Sequence changes in a minibinder against a Methylibium BLUF domain-containing protein

Target, the BLUF domain-containing protein from Methylibium: MTTLSQFLYLSQVRGDKPFETIAEVVAEARRLNAEQSITGVLVFDGAQVCQYVEGEPGAIDALIERLVVDQRHEKLQVLHHGPLPGERRFAGWRLGYLMLDDGGDLTRFDALGGEDAIASFLEQLPWVDLEP

Starting binder: GVTLEDAERFVREEMKKFSKGYKKALETGEYNDKRKLRQRFFRLAVIKGLAEAWKEERPELYELVIEMFNKLYEEVKDKHPEVVEKYKKIILGE

Predicted structure:
Amino acid sequence: MTTLSQFLYLSQVRGDKPFETIAEVVAEARRLNAEQSITGVLVFDGAQVCQYVEGEPGAIDALIERLVVDQRHEKLQVLHHGPLPGERRFAGWRLGYLMLDDGGDLTRFDALGGEDAIASFLEQLPWVDLEP
Amino acid sequence: GVTLEDAERFVREEMKKFSKGYKKALETGEYNDKRKLRQRFFRLAVIKGLAEAWKEERPELYELVIEMFNKLYEEVKDKHPEVVEKYKKIILGE
């Protein structure tokens, strides 16, 4: 039995049209992640993304390789990459929106690492406007 | 990259979800909450971004988003004018 991987990162959307860019990224990611059985959440705050993903180790590794070379974002900061200690947390891959005016702050994760970063991210999800 | 098929799927799926949530939001008075209203406009702005990028190839996607914005605008313009006018500029490109 293969233990699943999980991966959490923060990055900044590059360019002067972040809404267009993120919509393109999401449209592409929904197809690719469904094909590769990658589940999780991508959170966008208007400038930055924080994404948590879980799936087969090979699929997660391939996703990371694509992220490293993707010119649509910059300042990629890996917060955690490792085995998923239990079963998946998400049934699918979802887009969420976090409004800075509402007290959310994606940058609060950059001082954390490992399982603490995962826990902090999950605690933020109630403030995120998640798609159904 | 994103294909036209991917873009159309994204816009139509997001607008379908938005329309379902919109009906519920009207029924429950959700848009009296400024935070919820900002979240709905923010979501529309993202959908509009991709619809506008493909406007020449599939203008009906852009029209779908603008139609929904105008409908929401007419419902909420008196409730939270500062939020509404901000997103009018963002979504209509003014």

All structures and binding changes described here were computed predictions rather than measurements.

1. Our model suggested that changing F to K at position 10 greatly hindered recognition of the target. In the binder's first helix, F10 had rested against target A23, V26, A27 and R30. The mutant had no reliable pose, perhaps because a charged side chain suited this largely nonpolar patch poorly. The starting binder remained the template.

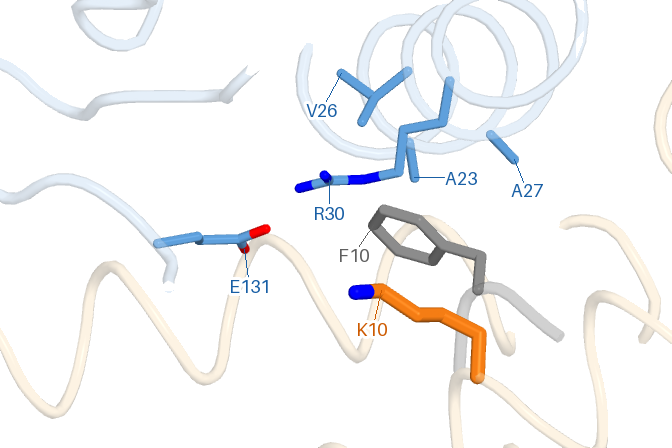
F to K at position 10 near target A23, V26, A27 and R30, with the old side chain gray, the new one orange and target residues blue. These views use one predicted model apiece and draw its polar contacts as dashes; only those that persist from model to model count as bonds in the text.

2. The mutant with Q to A at position 39 and E to D at position 56 was predicted to bind more strongly, and became the template. Both positions lay in helix 2. A39 touched target D129 as Q39 had, and neither residue at 56 made a lasting contact, so the contacts did not explain the gain.

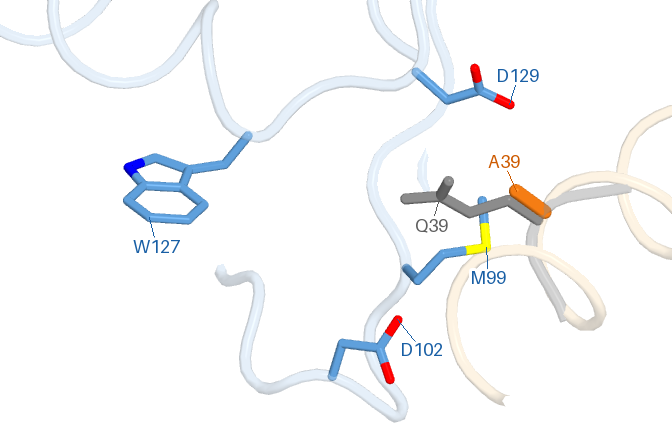
Q to A at position 39 near target W127 and D129.

3. Changing P to R at position 81 weakened predicted binding. Neither residue at this helix 4 site engaged the target. Binder R35 lost its hold on target D102 and binder R38 its packing against target D101, suggesting an indirect effect. The template was retained.

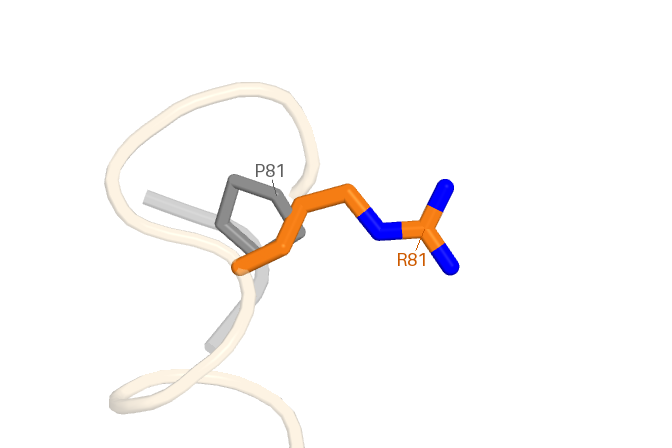
P to R at position 81, with the old binder overlaid on the new pose and no target residue nearby.

4. Our model suggested that D to R at position 6 with R to E at position 43 severely hindered recognition. In helix 1, a salt bridge to target R31 gave way to neighbouring positive charges. In helix 2, R43 had lain against target Y97, paired with D129 and hydrogen-bonded to the backbone of D129 and L130, whereas E43 only grazed P132. Either charge reversal could have been responsible, and neither was kept.

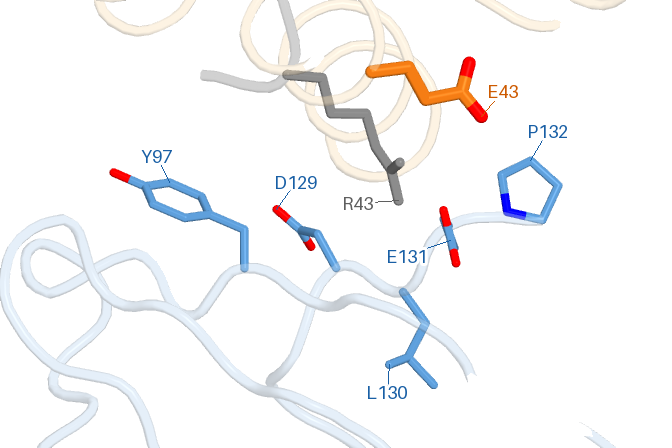
R to E at position 43 near target Y97, D129, L130 and P132.

5. The mutant with R to E at position 9 was expected to bind less strongly and was set aside. This helix 1 position had no persistent target contact before or after, leaving the loss unexplained.

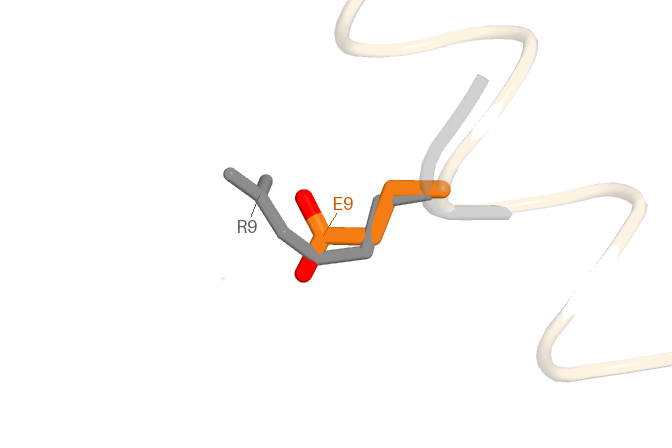
R to E at position 9, with no target residue close enough to draw.

6. Changing F to Y at position 10 and R to H at position 43 sharply weakened predicted binding. Y10 still met target V26 and A27, but no longer A23 or R30. H43, shorter than arginine and usually neutral, kept none of the old contacts with target Y97, D129 and L130. The two effects could not be separated, and both changes were dropped.

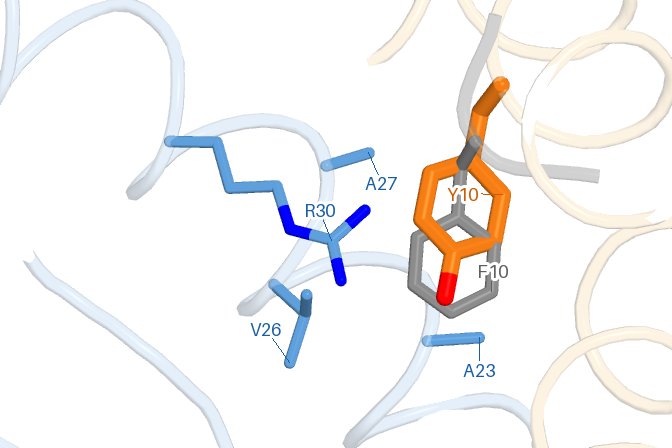
F to Y at position 10 near target A23, V26, A27 and R30.

7. Our model suggested that V to E at position 2 with D to A at position 6 greatly hindered recognition. V2, in the binder's opening loop, had touched target E24, while D6 had paired with target R31. Neither replacement held a contact. E2 may have been repelled by the acidic E24, and A6 had no charge to offer. The template stood.

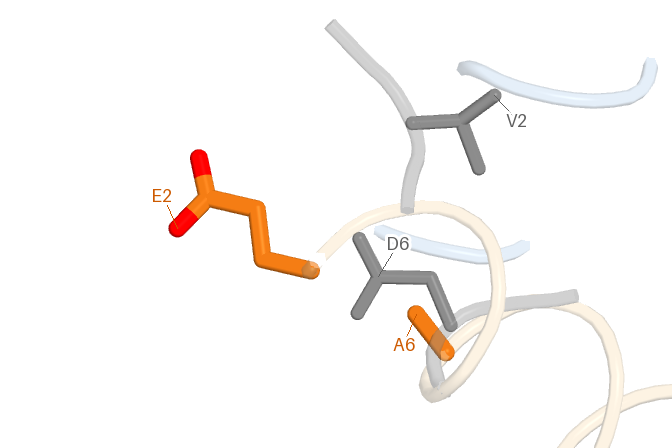
V to E at position 2 and D to A at position 6, with the old binder overlaid on the new pose and no target residue drawn.

8. The mutant with D to W at position 6 and E to Q at position 13 was predicted to bind less strongly and was not kept. W6 traded the salt bridge with target R31 for packing against A23, E24 and A27, while position 13, also in helix 1, still just brushed target R30. Binder F10 lost touch with R30, and binder R35 with target D102, which may have outweighed the new packing.

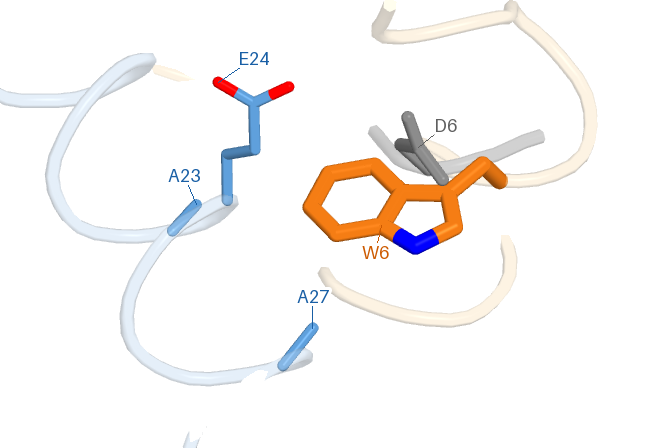
D to W at position 6 near target A23, E24 and A27, with the old binder overlaid on the new pose.

9. Changing R to A at position 38 and E to K at position 57, both in helix 2, weakened predicted binding. R38 had formed salt bridges with target D101 and D102, whereas A38 scarcely reached M99. Position 57 stayed out of contact. Removing a positive charge from beside this acidic loop was the likelier cause, though it was not tested alone. Neither change was retained.

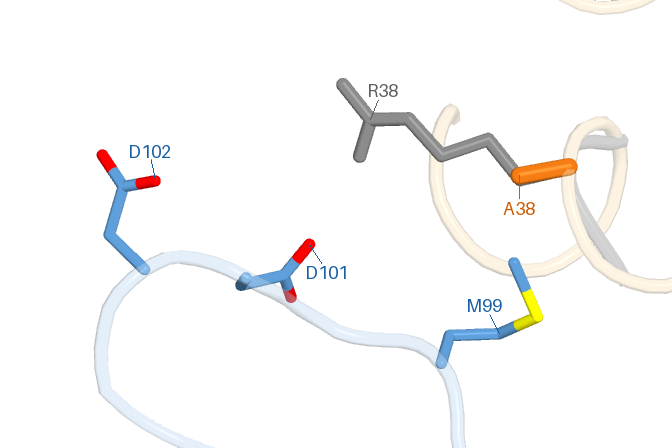
R to A at position 38 near target M99, D101 and D102.

10. Our model suggested that F to W at position 10 with A to I at position 39 severely hindered recognition. No dependable pose emerged. Both replacements were bulkier and might have crowded the target, W10 around A23, V26 and A27, and I39 at D129. The template was unchanged.

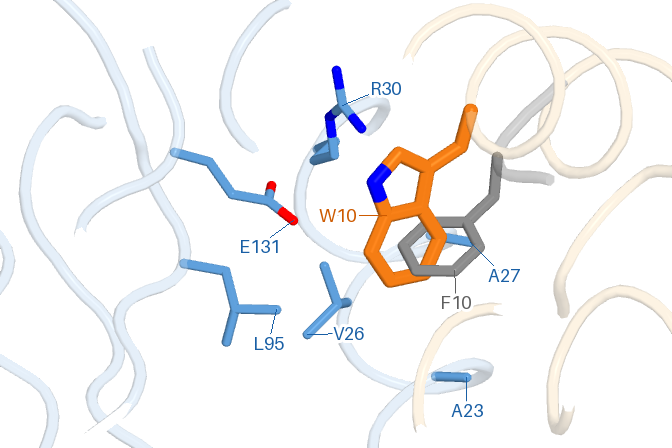
F to W at position 10 near target A23, V26, A27 and R30.

11. The mutant with R to A at position 35 and F to W at position 42 was expected to bind far less strongly. In helix 2, R35 had paired with target D102, and F42 had nestled among target F19, F44, D45, G46, Y97 and M99. The mutant could not be placed with confidence and was discarded. The larger ring may not have fitted, although the lost charge could also have mattered.

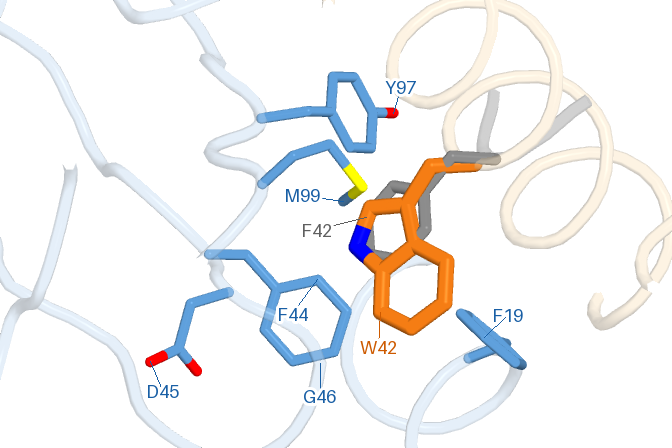
F to W at position 42 near target F19, F44, D45, G46, Y97 and M99.

12. Changing W to Y at position 54 weakened predicted binding, and the template stayed. Neither ring at this helix 2 site made steady contact with the target, so the contacts offered no explanation.

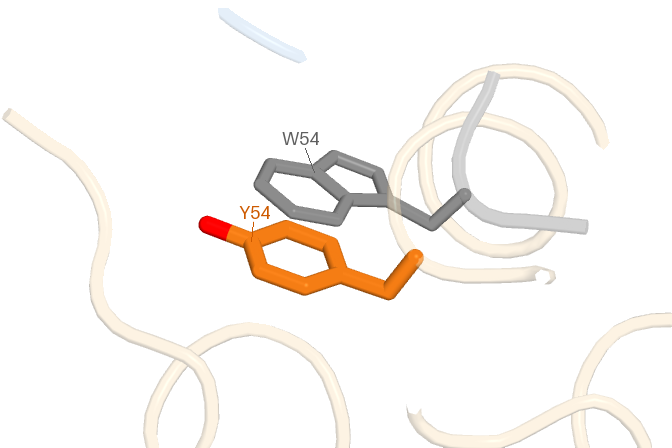
W to Y at position 54, with no target residue within drawing range.

13. Our model suggested that changing F to Q at position 10 greatly hindered recognition. Q10 touched target A27 and hydrogen-bonded to its backbone, but gave up A23, V26 and R30. Binder E14 also lost its salt bridge with R30. A polar contact apparently could not replace the ring's broad packing, and F10 was retained.

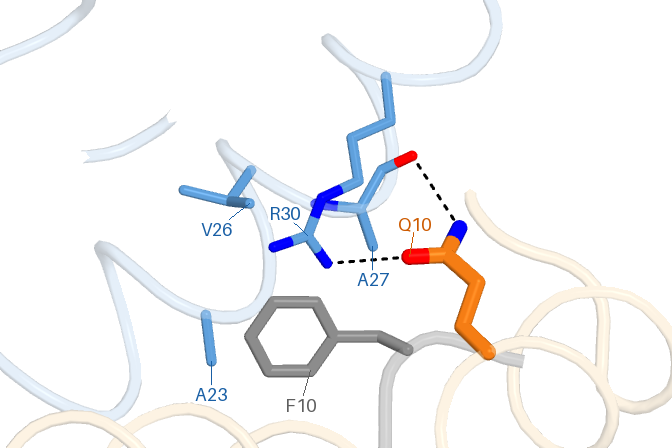
F to Q at position 10 near target A23, V26, A27 and R30.

14. The mutant with R to N at position 35 and L to E at position 50 was predicted to bind much less strongly. Its pose was uncertain. N35 lacked the charge that had paired with target D102, and E50 put an acid where a helix 2 leucine had lain against target A23 and the acidic E24. Either could have been costly, and neither was carried forward.

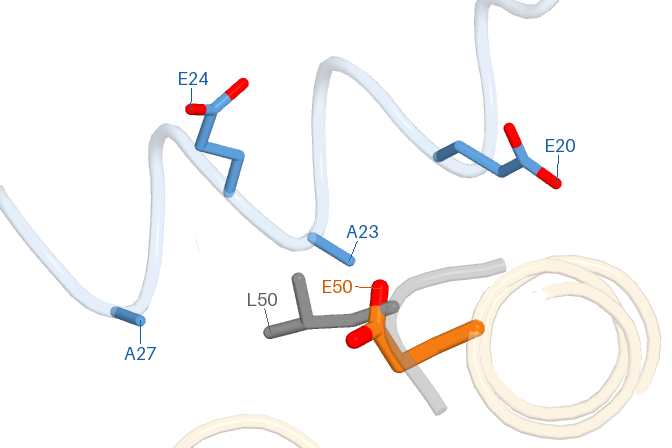
L to E at position 50 near target E20, A23, E24 and A27.

15. Changing F to M at position 10 and A to G at position 39 sharply weakened predicted binding, leaving no trustworthy pose. Flexible methionine may have covered target A23, V26 and A27 less well than the ring, and glycine may have loosened helix 2 opposite target D129. The template was kept.

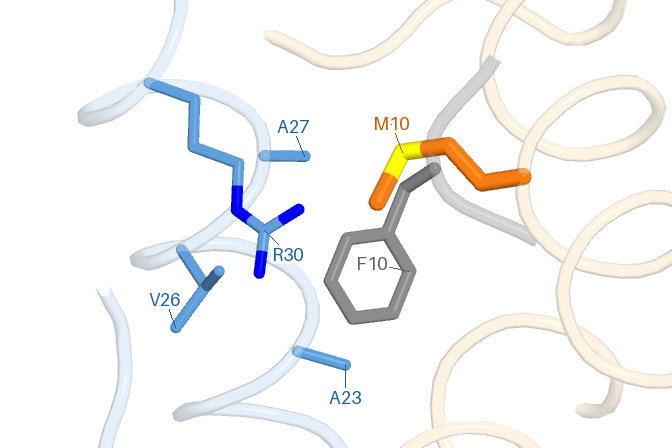
F to M at position 10 near target A23, V26, A27 and R30.

16. Our model suggested that changing G to W at position 49 enhanced recognition, and this mutant became the template. G49, in helix 2, had only skimmed target E20, whereas W49 lay against target F19, plausibly filling unused space with aromatic surface. The contacts of helix 1 also changed. Binder E14 gained a hydrogen bond to target Y97, while binder D6 parted from target R31, and binder F10 from target A27 and R30.

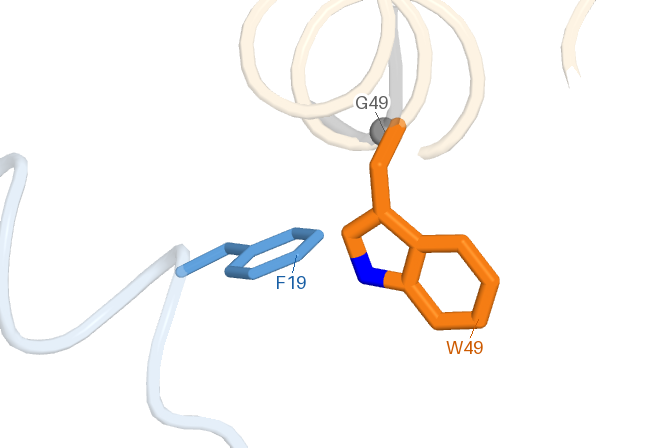
G to W at position 49 near target F19, with the old binder overlaid on the new pose.

17. The mutant with A to L at position 7 and W to Y at position 54 was expected to bind more strongly, and replaced the template. Position 7, in helix 1, remained out of contact, but Y54 hydrogen-bonded to target E20, which W54 had not engaged. In mutant 12 the same tyrosine had lacked this bond and lowered predicted binding. Any benefit from it therefore seemed to depend on L7, W49 or both.

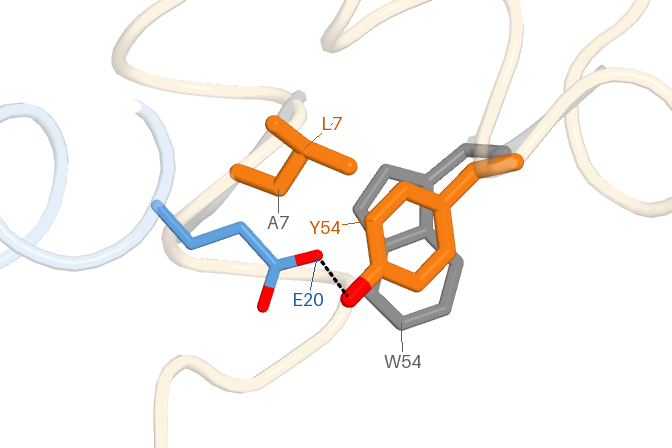
W to Y at position 54 and A to L at position 7, with target E20.

18. Changing R to K at position 38 left predicted binding about the same, and the template was not replaced. K38 no longer packed against target D101 but preserved the salt bridge to it and the contact with M99. Either positive side chain appeared to serve.

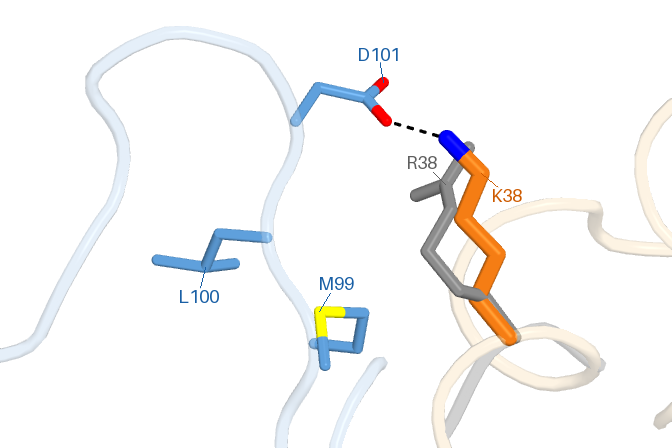
R to K at position 38 near target M99, L100 and D101.

19. Our model suggested that changing R to M at position 43 hindered recognition. R43 had lain against target Y97 and paired with D129. The binder shifted, and M43 met target L95 and E131 instead. Nonpolar packing seemed a poor substitute for the charge pair, and R43 was kept.

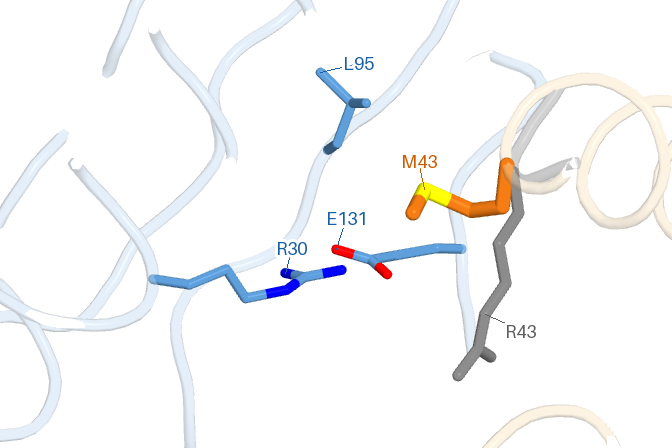
R to M at position 43 near target R30, L95 and E131, with the old binder overlaid on the new pose.

The best design was mutant 17, which had a confidently modelled interface and far stronger predicted binding than the start. It carried A to L at position 7, Q to A at 39, G to W at 49, W to Y at 54 and E to D at 56.

Final binder: GVTLEDLERFVREEMKKFSKGYKKALETGEYNDKRKLRARFFRLAVIKWLAEAYKDERPELYELVIEMFNKLYEEVKDKHPEVVEKYKKIILGE

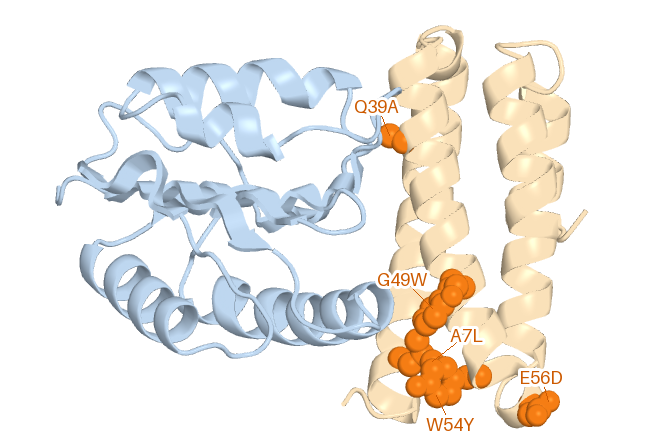
The final complex, with the target pale blue, the binder pale orange and side chains that differ from the start as orange spheres.

The predictions favored a nonpolar centre built on binder helices 1 and 2. Binder F10 covered target A23, V26 and L95, and binder F42 sat among target F44, D45, G46, Y97 and M99. Binder V46, W49 and L50 gathered around target F19, where a large aromatic side chain at 49 did better than glycine.

Around this centre, the predictions favored complementary polar groups: arginine or lysine at binder position 38 for target D101, and arginine at 43 for target Y97 and D129. The best design also paired binder E14 with target R30 and Y97, binder K17 with target E131, binder R40 with target D129, and binder Y54 with target E20. The first three of these were never varied, and the last depended on context.

The predictions argued most clearly against lysine or glutamine at binder position 10 and against losing the positive charge at 43. Other replacements at 10, a larger ring at 42, acids at 2 or 50, and loss of charge at 6, 35 or 38 fared poorly but were tried only in paired changes, so those cautions were less certain. Even positions without target contacts, such as 9 and 81, could not be changed freely.